Reviewing a minibinder for Glossina peroxisomal membrane protein 2

A methionine surrounded by aromatic side chains lay at the heart of this site on peroxisomal membrane protein 2 from Glossina. The surface around it was mostly helical and hydrophobic, with arginines and a lysine toward one end. All structures and binding outcomes described here came from computation, and none was measured.

Target sequence: MSLSKPLYSLFGVYFEQLFSHPIRTKSITNSVLAASANYASQRIDGQKVVNQQSVVAYALFGLLFGGSVPHYFYQAIEWLFRHDFKYRKFVQFISERLVYTPIYQALCLYILSLFESNSHDIALKSAEKLYWPLLKANWQYFTFFVWLNVYYVPPMLREFFTTIVAFMWMTYIARKRRRFQENQAVNSKSKPN

Starting binder, 63 residues: SLSEGEKEFVEINLSIQESLIELFEEAKKKSDDDGDGEKIKMLKKAVIILILSLNFFIIMILD

Co-folded model of the target and the binder:
């Protein structure tokens, strides 16, 4: 008995949910994606016992912010640039890169730390130390990927490619944040008083 | 030098790249029989982009 018929049915249900409830469906997708990226980062770091609190924090972030914040940003962008003009898409792209991404990155770094049960002071310190290096890395890697997506990726595959790139980025930041957190724990134990 | 987890990541990544190339070559062979060149050009672009992205993923993660 083939599994293809149940798979097509599930795929159809997913598309129906995506068209009917885009924020909810994207939020669930991004929750799973963020959790998976965190787990992958732990495997890359060689952790034998998965830190489930961290995985849940990433899942929660994806659920609360991963679908809703981008959705409302693109609504705002469409409204602000509702008139058709020659460079409309380029202006929307630059707005995402230079305005949206810096803000979302700051939100991500701060909120993820809070969801991992860190204090406000620790969350701010980690965000301050990691913000600029991670933003530079995002612009370095994601500007290239976004350029490929706009000019080279067939329109049919752009959302799929964006999802893959988001997973790659989330894996990257999960790994960098974990290294920062481990360095702080070592420094806390060895701090002179 | 690469940690054990980093080696596993690279191995999985390269295995995915190999599988993508195999899938493309299989689809191309089938398309040559059917003469559907436009779909193969689109698929070729998608595979090239995915391969490029997977290699940048290795560079980005191991950075």
């Amino acid at each position: 008995m083939s599994l293809s018929k149940p798979l097509y049915s599930l795929f159809g249900v997913y598309f129906e949910q995506l068209f009917s409830h885009p924020i909810r469906t994207k939020s669930i997708t991004n929750s799973v994606l963020a959790a998976s990226a965190n787990y992958a980062s732990q495997r890359i770091d060689g952790q034998k016992v998965v830190n489930q609190q961290s995985v849940v924090a990433y899942a929660l972030f994806g659920l609360l912010f991963g679908g809703s914040v981008p959705h409302y940003f693109y609504q705002a962008i469409e409204w602000l640039f509702r008139h058709d003009f020659k460079y409309r898409k380029f202006v929307q792209f630059i707005s995402e890169r230079l305005v949206y991404t810096p803000i979302y990155q700051a939100l991500c770094l701060y909120i993820l730390s809070l969801f991992e049960s860190n204090s406000h002071d620790i969350a701010l310190k980690s965000a301050e130390k990691l913000y600029w290096p991670l933003l530079k890395a995002n612009w370095q890697y994601f500007t290239f990927f976004v350029w490929l997506n706009v000019y080279y990726v067939p329109p049919m595959l752009r959302e799929f490619f964006t999802t893959i790139v988001a997973f790659m980025w989330m894996t990257y930041i999960a790994r960098k944040r974990r290294r920062f957190q481990e360095n702080q724990a070592v420094n806390s134990k060895s701090k002179p008083n | 030098s690469l940690s054990e987890g980093e080696k596993e990541f690279v191995e999985i990544n390269l295995s995915i790249q190999e599988s993508l190339i195999e899938l493309f070559e299989e689809a191309k062979k089938k398309s040559d029989d059917d003469g559907d060149g436009e779909k193969i050009k689109m698929l070729k672009k998608a595979v090239i982009i995915l391969i490029l992205s997977l290699n940048f993923f290795i560079i980005m993660i191991l950075d």

The binder's second helix made most of the starting interface, laying M42, I49, F56, F57, M60 and I61 along the surface that held that methionine, target M168. From the first helix, F9 rested on target I44, E8 formed a salt bridge with target R43, and E6 formed salt bridges with target R175 and R179.

Round 1 tried E8Y+F57M+L62Y. Binder E8 had paired with target R43, F57 had lain against target F167, M168 and T171, and L62 had only grazed target R175. The variant's predicted affinity was far lower than that of the starting design. It could not be placed on the target with confidence, and the changes were dropped. Losing a salt bridge or a well-seated aromatic ring could have been costly, but the three changes could not be separated.

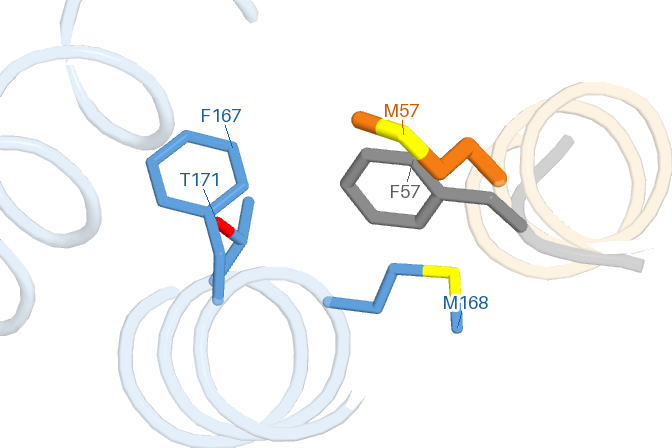
Binder F57M is shown beside target F167, M168 and T171, with the old side chain gray, the new one orange and the target's residues blue. Each close-up shows one of several predicted models, with close polar atoms joined by dashes; the description keeps to bonds found in a majority of the models.

Round 2 made K45N+S53I in the second helix. Binder K45 had brushed target Y152, and S53 had lightly touched target F145, F161 and M168. The variant was predicted to engage the target about as strongly as the starting design, which stayed in place. N45 still only brushed Y152, while I53 settled against target F145, V165 and M168. Elsewhere some contacts formed and others disappeared, including that of binder F56 with target F145, so gains and losses may have cancelled.

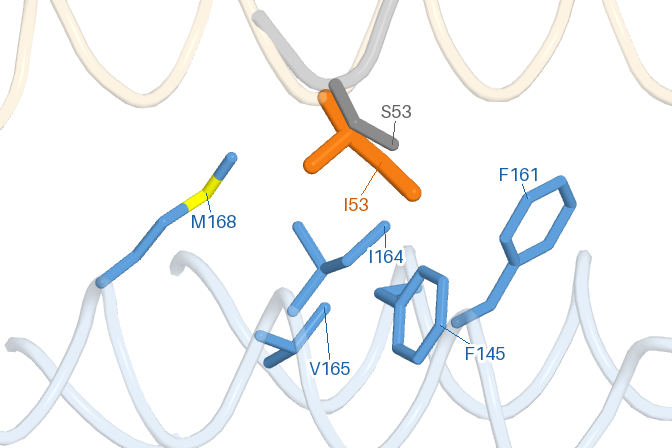
Binder S53I is shown among target F145, F161, I164, V165 and M168.

Round 3 combined E6P+M60Y+I61V. Besides its salt bridges, binder E6 had made a backbone hydrogen bond with target I44. M60 had nestled among target Y141, M168, W169 and Y172, and I61 had met target I44, T171 and Y172, with a backbone hydrogen bond to R175. Under these changes, computed affinity fell sharply, and they were discarded. No reliable binding arrangement emerged. Proline can disrupt a helix, tyrosine may have crowded the methionine's pocket, and valine has less reach than isoleucine, so any of them could have contributed.

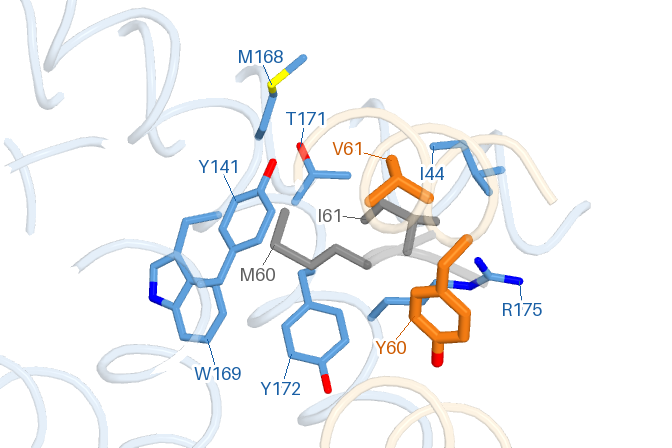
Binder I61V and M60Y are shown with target I44, Y141, M168, W169, T171, Y172 and R175.

Round 4 tried K45E+S53A, replacing the binder lysine near target Y152 and the serine near target F145, F161 and M168. In comparison to the starting design, the variant showed essentially no change in predicted affinity and was not kept. E45 made no lasting contact, and A53 touched the same residues as lightly as serine had. Neither the lysine's charge nor the serine's hydroxyl appeared to contribute much.

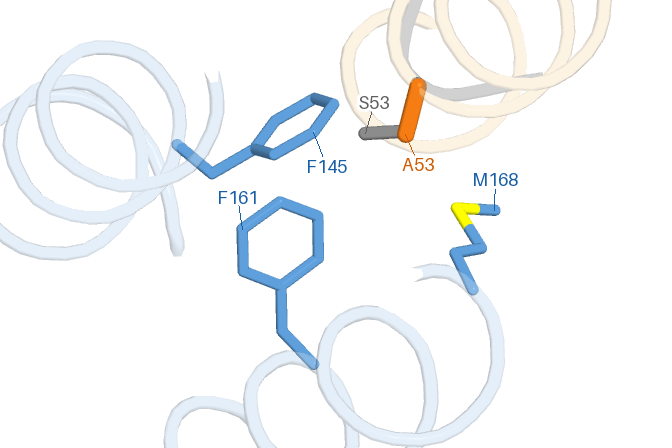
Binder S53A is shown beside target F145, F161 and M168.

Round 5 introduced S53H+F57V, changing the same lightly engaged serine and the ring that lay on target F167, M168 and T171. Modelled affinity was lower than that of the starting design, so the pair was dropped. H53 pressed against target F145, and binder L50 reached target F161, but V57 retained only M168. The shrunken contact at position 57 was a plausible cause, although this round did not isolate it.

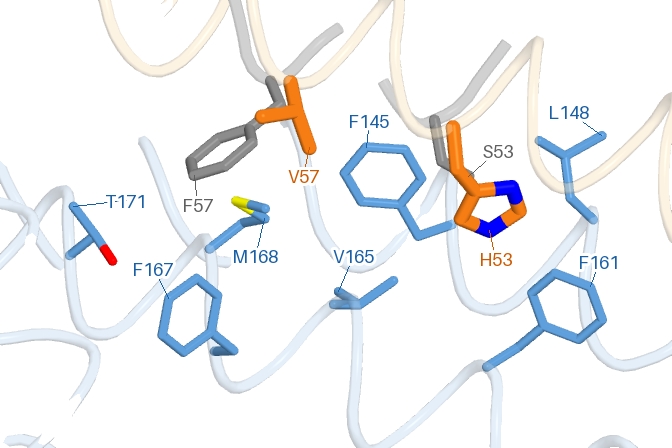
Binder S53H and F57V are shown with target F145, L148, F161, V165, F167, M168 and T171.

Round 6 made S15A+I49T. Binder S15, in the first helix, had no regular target contact, while I49 had leaned on target Y152, V153 and F161. The variant was predicted to engage the target more strongly than the starting design and became the best design so far. A15 stayed off the interface. T49 kept F161 and exchanged the other partners for target L148, while binder I61 gained packing against target R175. Alanine may have steadied its helix, or the smaller threonine may have let the second helix seat differently.

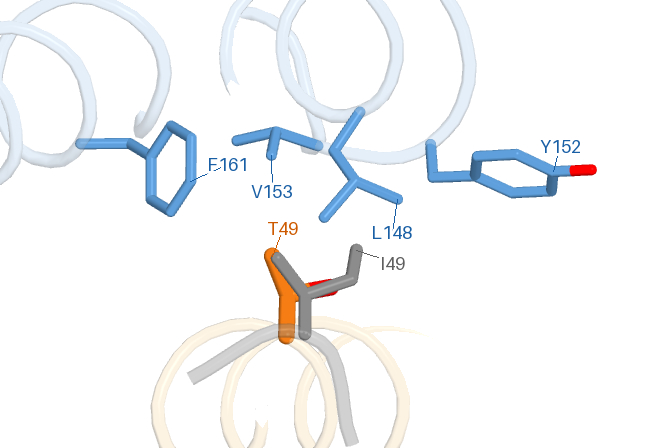
Binder I49T is shown among target L148, Y152, V153 and F161.

Round 7 tried A46V+F56V on that design. Binder A46 had just reached target L157, and F56 now lay against target Y141 and F145. Under these changes, predicted affinity went up, and both were carried forward. V46 fitted against target P154 and L157, and V56 met target Y141, F144 and F145, although binder D63 lost its hydrogen bond to Y141. Adding bulk at one point and removing it at another may have matched the helix more evenly to the surface.

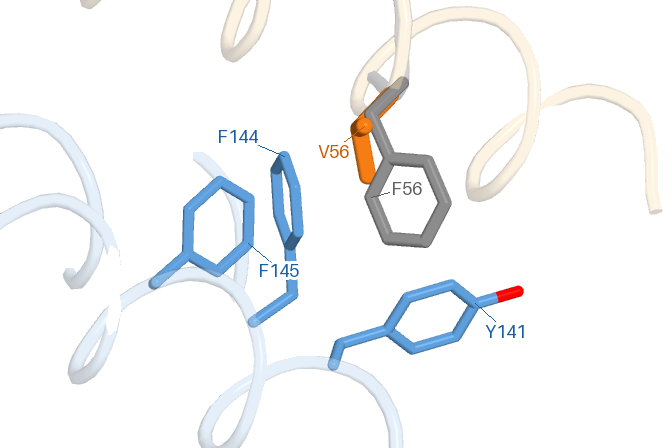
Binder F56V is shown beside target Y141, F144 and F145.

Round 8 combined L54M+M60F+D63P. Binder L54 had grazed target M168, M60 had sat among target Y141, F145, W169 and Y172, and the terminal D63 had made a backbone hydrogen bond to target K176. In comparison to the best design so far, the variant showed a large loss of computed affinity and was set aside. Its position on the target was uncertain. As in round 3, a rigid ring may have fitted poorly where flexible M60 had been, but both variants also introduced a proline and a third change.

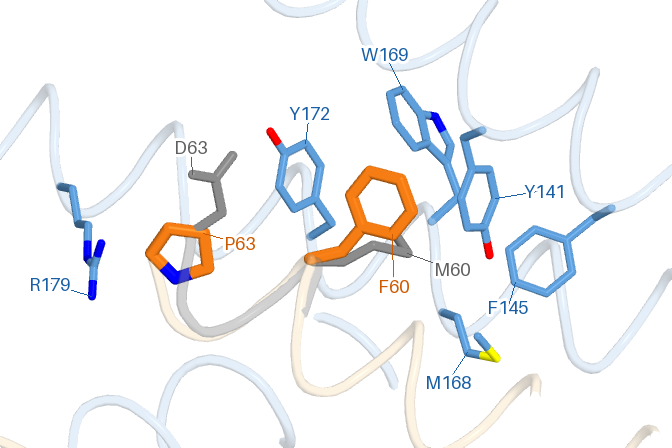
Binder M60F and D63P are shown with target Y141, F145, M168, W169, Y172 and R179.

Round 9 introduced G5A+F9K+F57M. Binder G5 had skimmed target R43 and I44, F9 had rested on I44, and F57 had covered target F167, M168 and T171. Predicted affinity was far below that of the best design so far, and nothing was kept. There was no dependable pose to inspect. F57M had now appeared in two large losses, suggesting that the ring mattered, though a charged lysine beside hydrophobic target I44 could also have explained this one.

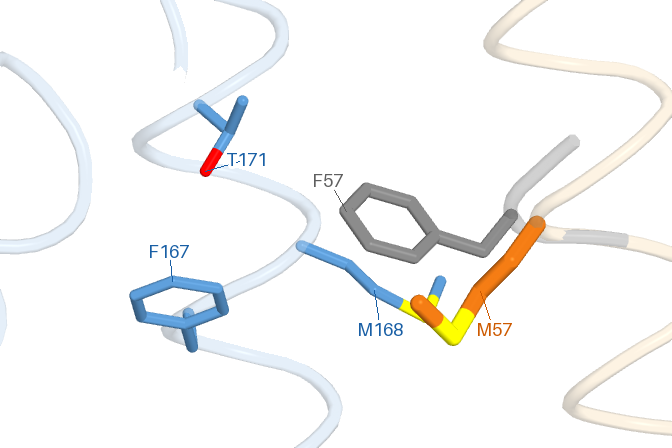
Binder F57M is shown against target F167, M168 and T171.

Round 10 made L52M+S53H. In the best design so far, binder L52 lay against target L148 and S53 against target F145. The variant was predicted to engage the target about as strongly as that design and was not adopted. M52 kept L148, H53 spread across target F145, L148 and F161, and binder V46 and L50 also reached F161. The contacts did not explain why broader packing brought no benefit.

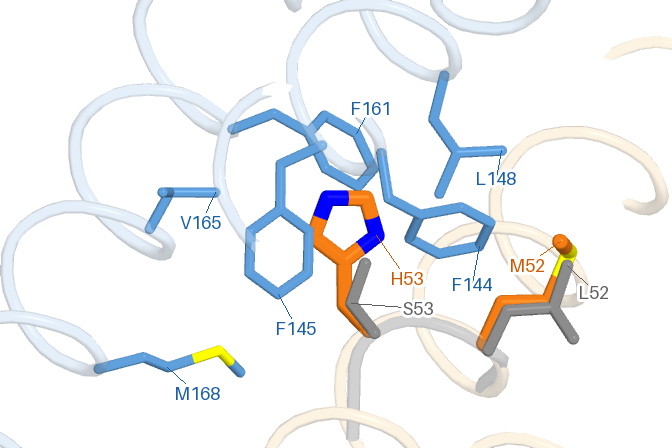
Binder S53H and L52M are shown with target F144, F145, L148, F161, V165 and M168.

Round 11 tried E18D+S53H. Binder E18, in the first helix, had no stable target partner, and S53 had met target F145. Under this pair, modelled affinity held roughly steady, leaving the best design so far unchanged. D18 remained off the interface, and H53 again met target F145, L148 and F161. Histidine seemed to be tolerated here, which pointed toward F57V as the likelier source of the loss in round 5.

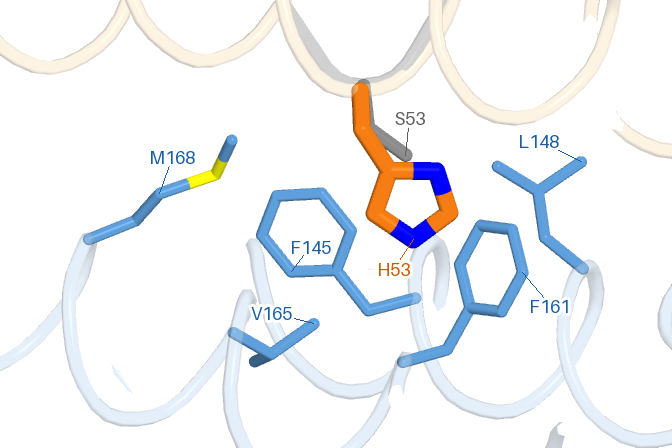
Binder S53H is shown among target F145, L148, F161, V165 and M168.

Round 12 combined K45F+L52M+S53H. Binder K45 had only brushed target Y152, while L52 and S53 had rested on target L148 and F145, respectively. In comparison to the best design so far, the variant showed a gain in predicted affinity, and all three changes were carried forward. F45 lay against target Y152 and V153, M52 moved to target F144 and F145, and H53 met target F145, F161, I164 and M168. Binder L50 gained target F160 and F161, and binder V56 gained M168, while a few contacts lapsed, including that of binder V46 with target P154.

Only K45F distinguished this variant from that of round 10, so it accounted for the gain in this background. An aromatic ring probably suited the tyrosine and valine patch better than a charged side chain, and may have shifted how the whole helix sat. Whether it would have helped without the other two changes was not tested.

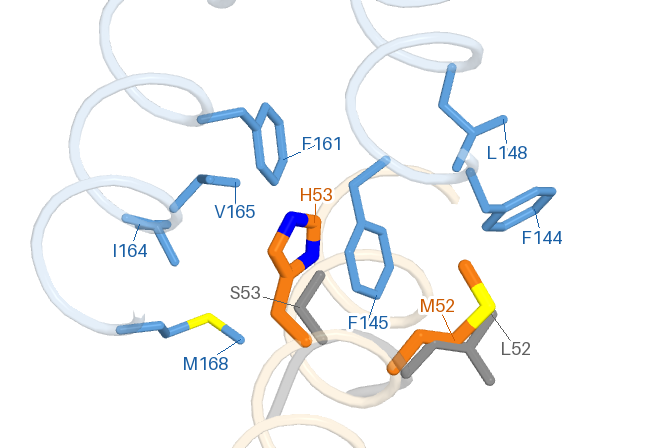
Binder S53H and L52M are shown with target F144, F145, L148, F161, I164, V165 and M168.

Round 13 made K7Q+L23W, at first-helix positions with no persistent target contact. Computed affinity was about the same as that of the best design so far, and the pair was not kept. Neither new side chain engaged the target consistently, which probably explained the lack of effect.

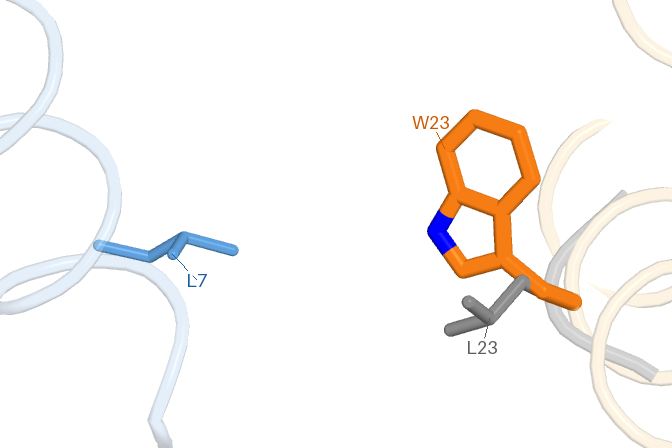
Binder L23W is shown with target L7.

Round 14 tried L23W+F24Y+D32E, all at first-helix positions outside the interface. The variant was predicted to engage the target about as strongly as the best design so far, which was retained. None of the new residues found a regular partner. Packing against target R175 passed from binder E6 to I61, apparently with little consequence.

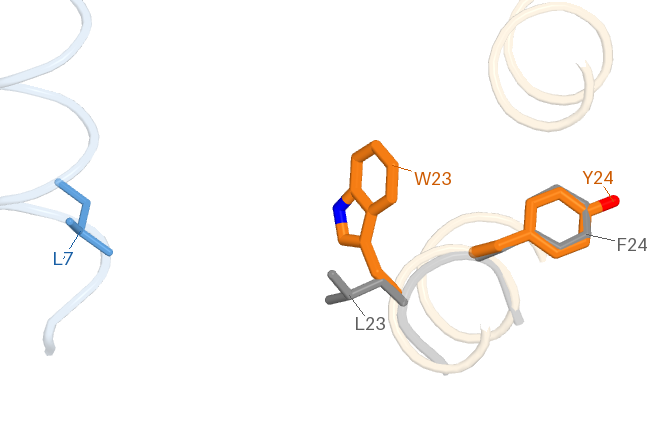
Binder L23W and F24Y are shown with target L7.

Round 15 introduced L23W+G37K. Neither binder L23 nor G37, early in the second helix, had held a target contact. Under these changes, predicted affinity stayed roughly level, and they were not adopted. W23 and K37 formed no lasting contacts either, so the added ring and charge seemingly had nothing to act on.

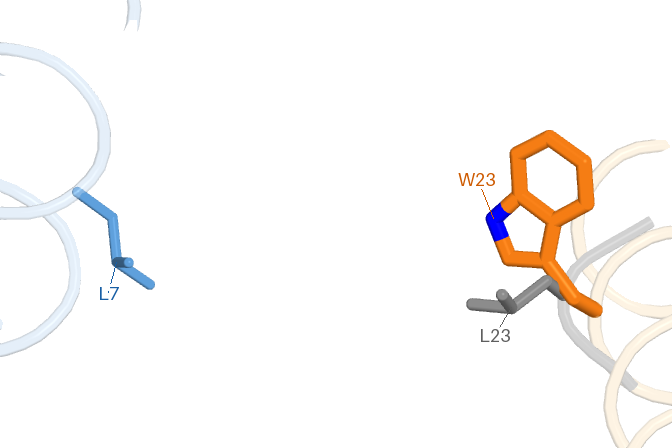
Binder L23W is drawn alongside target L7.

Round 16 made I12F+S19G, replacing two first-helix residues without stable target partners. In comparison to the best design so far, the variant showed no appreciable change in modelled affinity and was left aside. F12 and G19 also stayed out of the interface. Glycine often weakens a helix, but no net cost was evident in this pair.

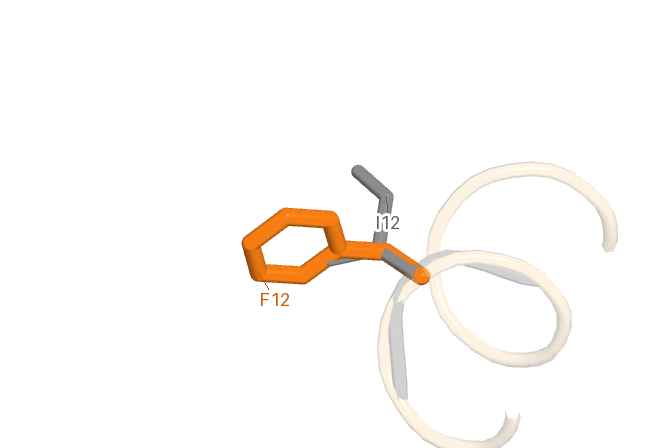
Binder I12F is shown, with no target residue close enough to be drawn.

Round 17 tried D33E+G37K, on either side of the turn between the binder's helices, where neither residue had consistently touched the target. Predicted affinity was about the same as that of the best design so far, and the changes were not kept. E33 and K37 gained no steady contacts, probably because the turn lay too far from the site.

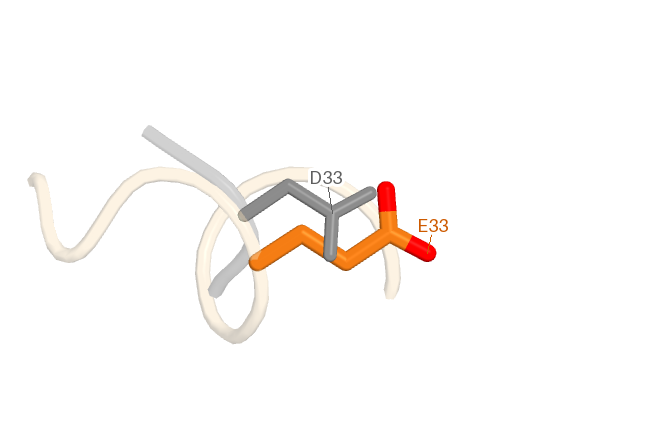
Binder D33E is shown, with no target residue near enough to appear.

The best design overall came from round 12 and carried S15A+K45F+A46V+I49T+L52M+S53H+F56V. Its predicted binding was far better than that of the starting design, and its interface was modelled with confidence.

Final binder: SLSEGEKEFVEINLAIQESLIELFEEAKKKSDDDGDGEKIKMLKFVVITLIMHLNVFIIMILD

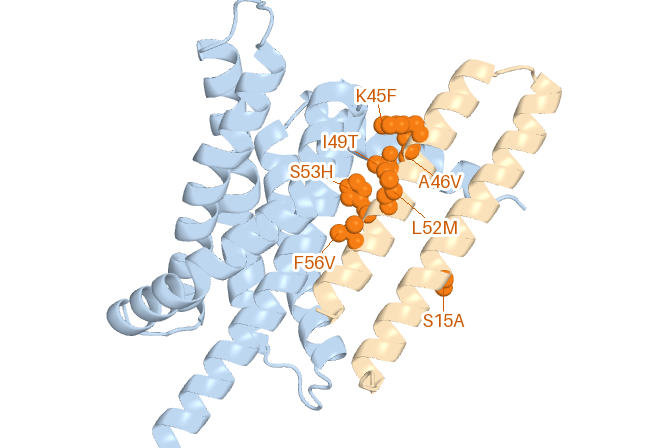
The whole final complex is shown with the target pale blue, the binder pale orange and the side chains that differ from the start as orange spheres.

The predictions favored a hydrophobic helix laid along the target's aromatic surface. Near the binder's C terminus, that meant phenylalanine at 57 against target F167, M168 and T171, flexible methionine at 60 among target Y141, F142, M168 and Y172, and isoleucine at 61 against target I44, T171 and Y172. At the other end, the best-supported gain was an aromatic ring at binder position 45 against target Y152 and V153, next to binder M42 on target P154. Between these ends, the predictions favored modest side chains, with valine at 46 and 56 and threonine at 49, though none was tested alone. Binder L50, M52 and H53 covered target F144, F145, F160 and F161, and position 53 tolerated several sizes. At the edge, the favored design kept binder F9 on target I44, acidic E6 and E8 opposite target R175 and R43, and D63 hydrogen bonded to target Y141.

The predictions disfavored variants that removed the ring at binder position 57, put a ring at 60, introduced proline at 6 or 63, or gave up E8 or F9. Each of those changes came with others, so the individual blame remained uncertain. Changes confined to positions outside the interface left predicted affinity about where it was. What the predictions favored was keeping F57, M60 and I61 in place while fitting the size and hydrophobic character of the remaining second-helix side chains to the target.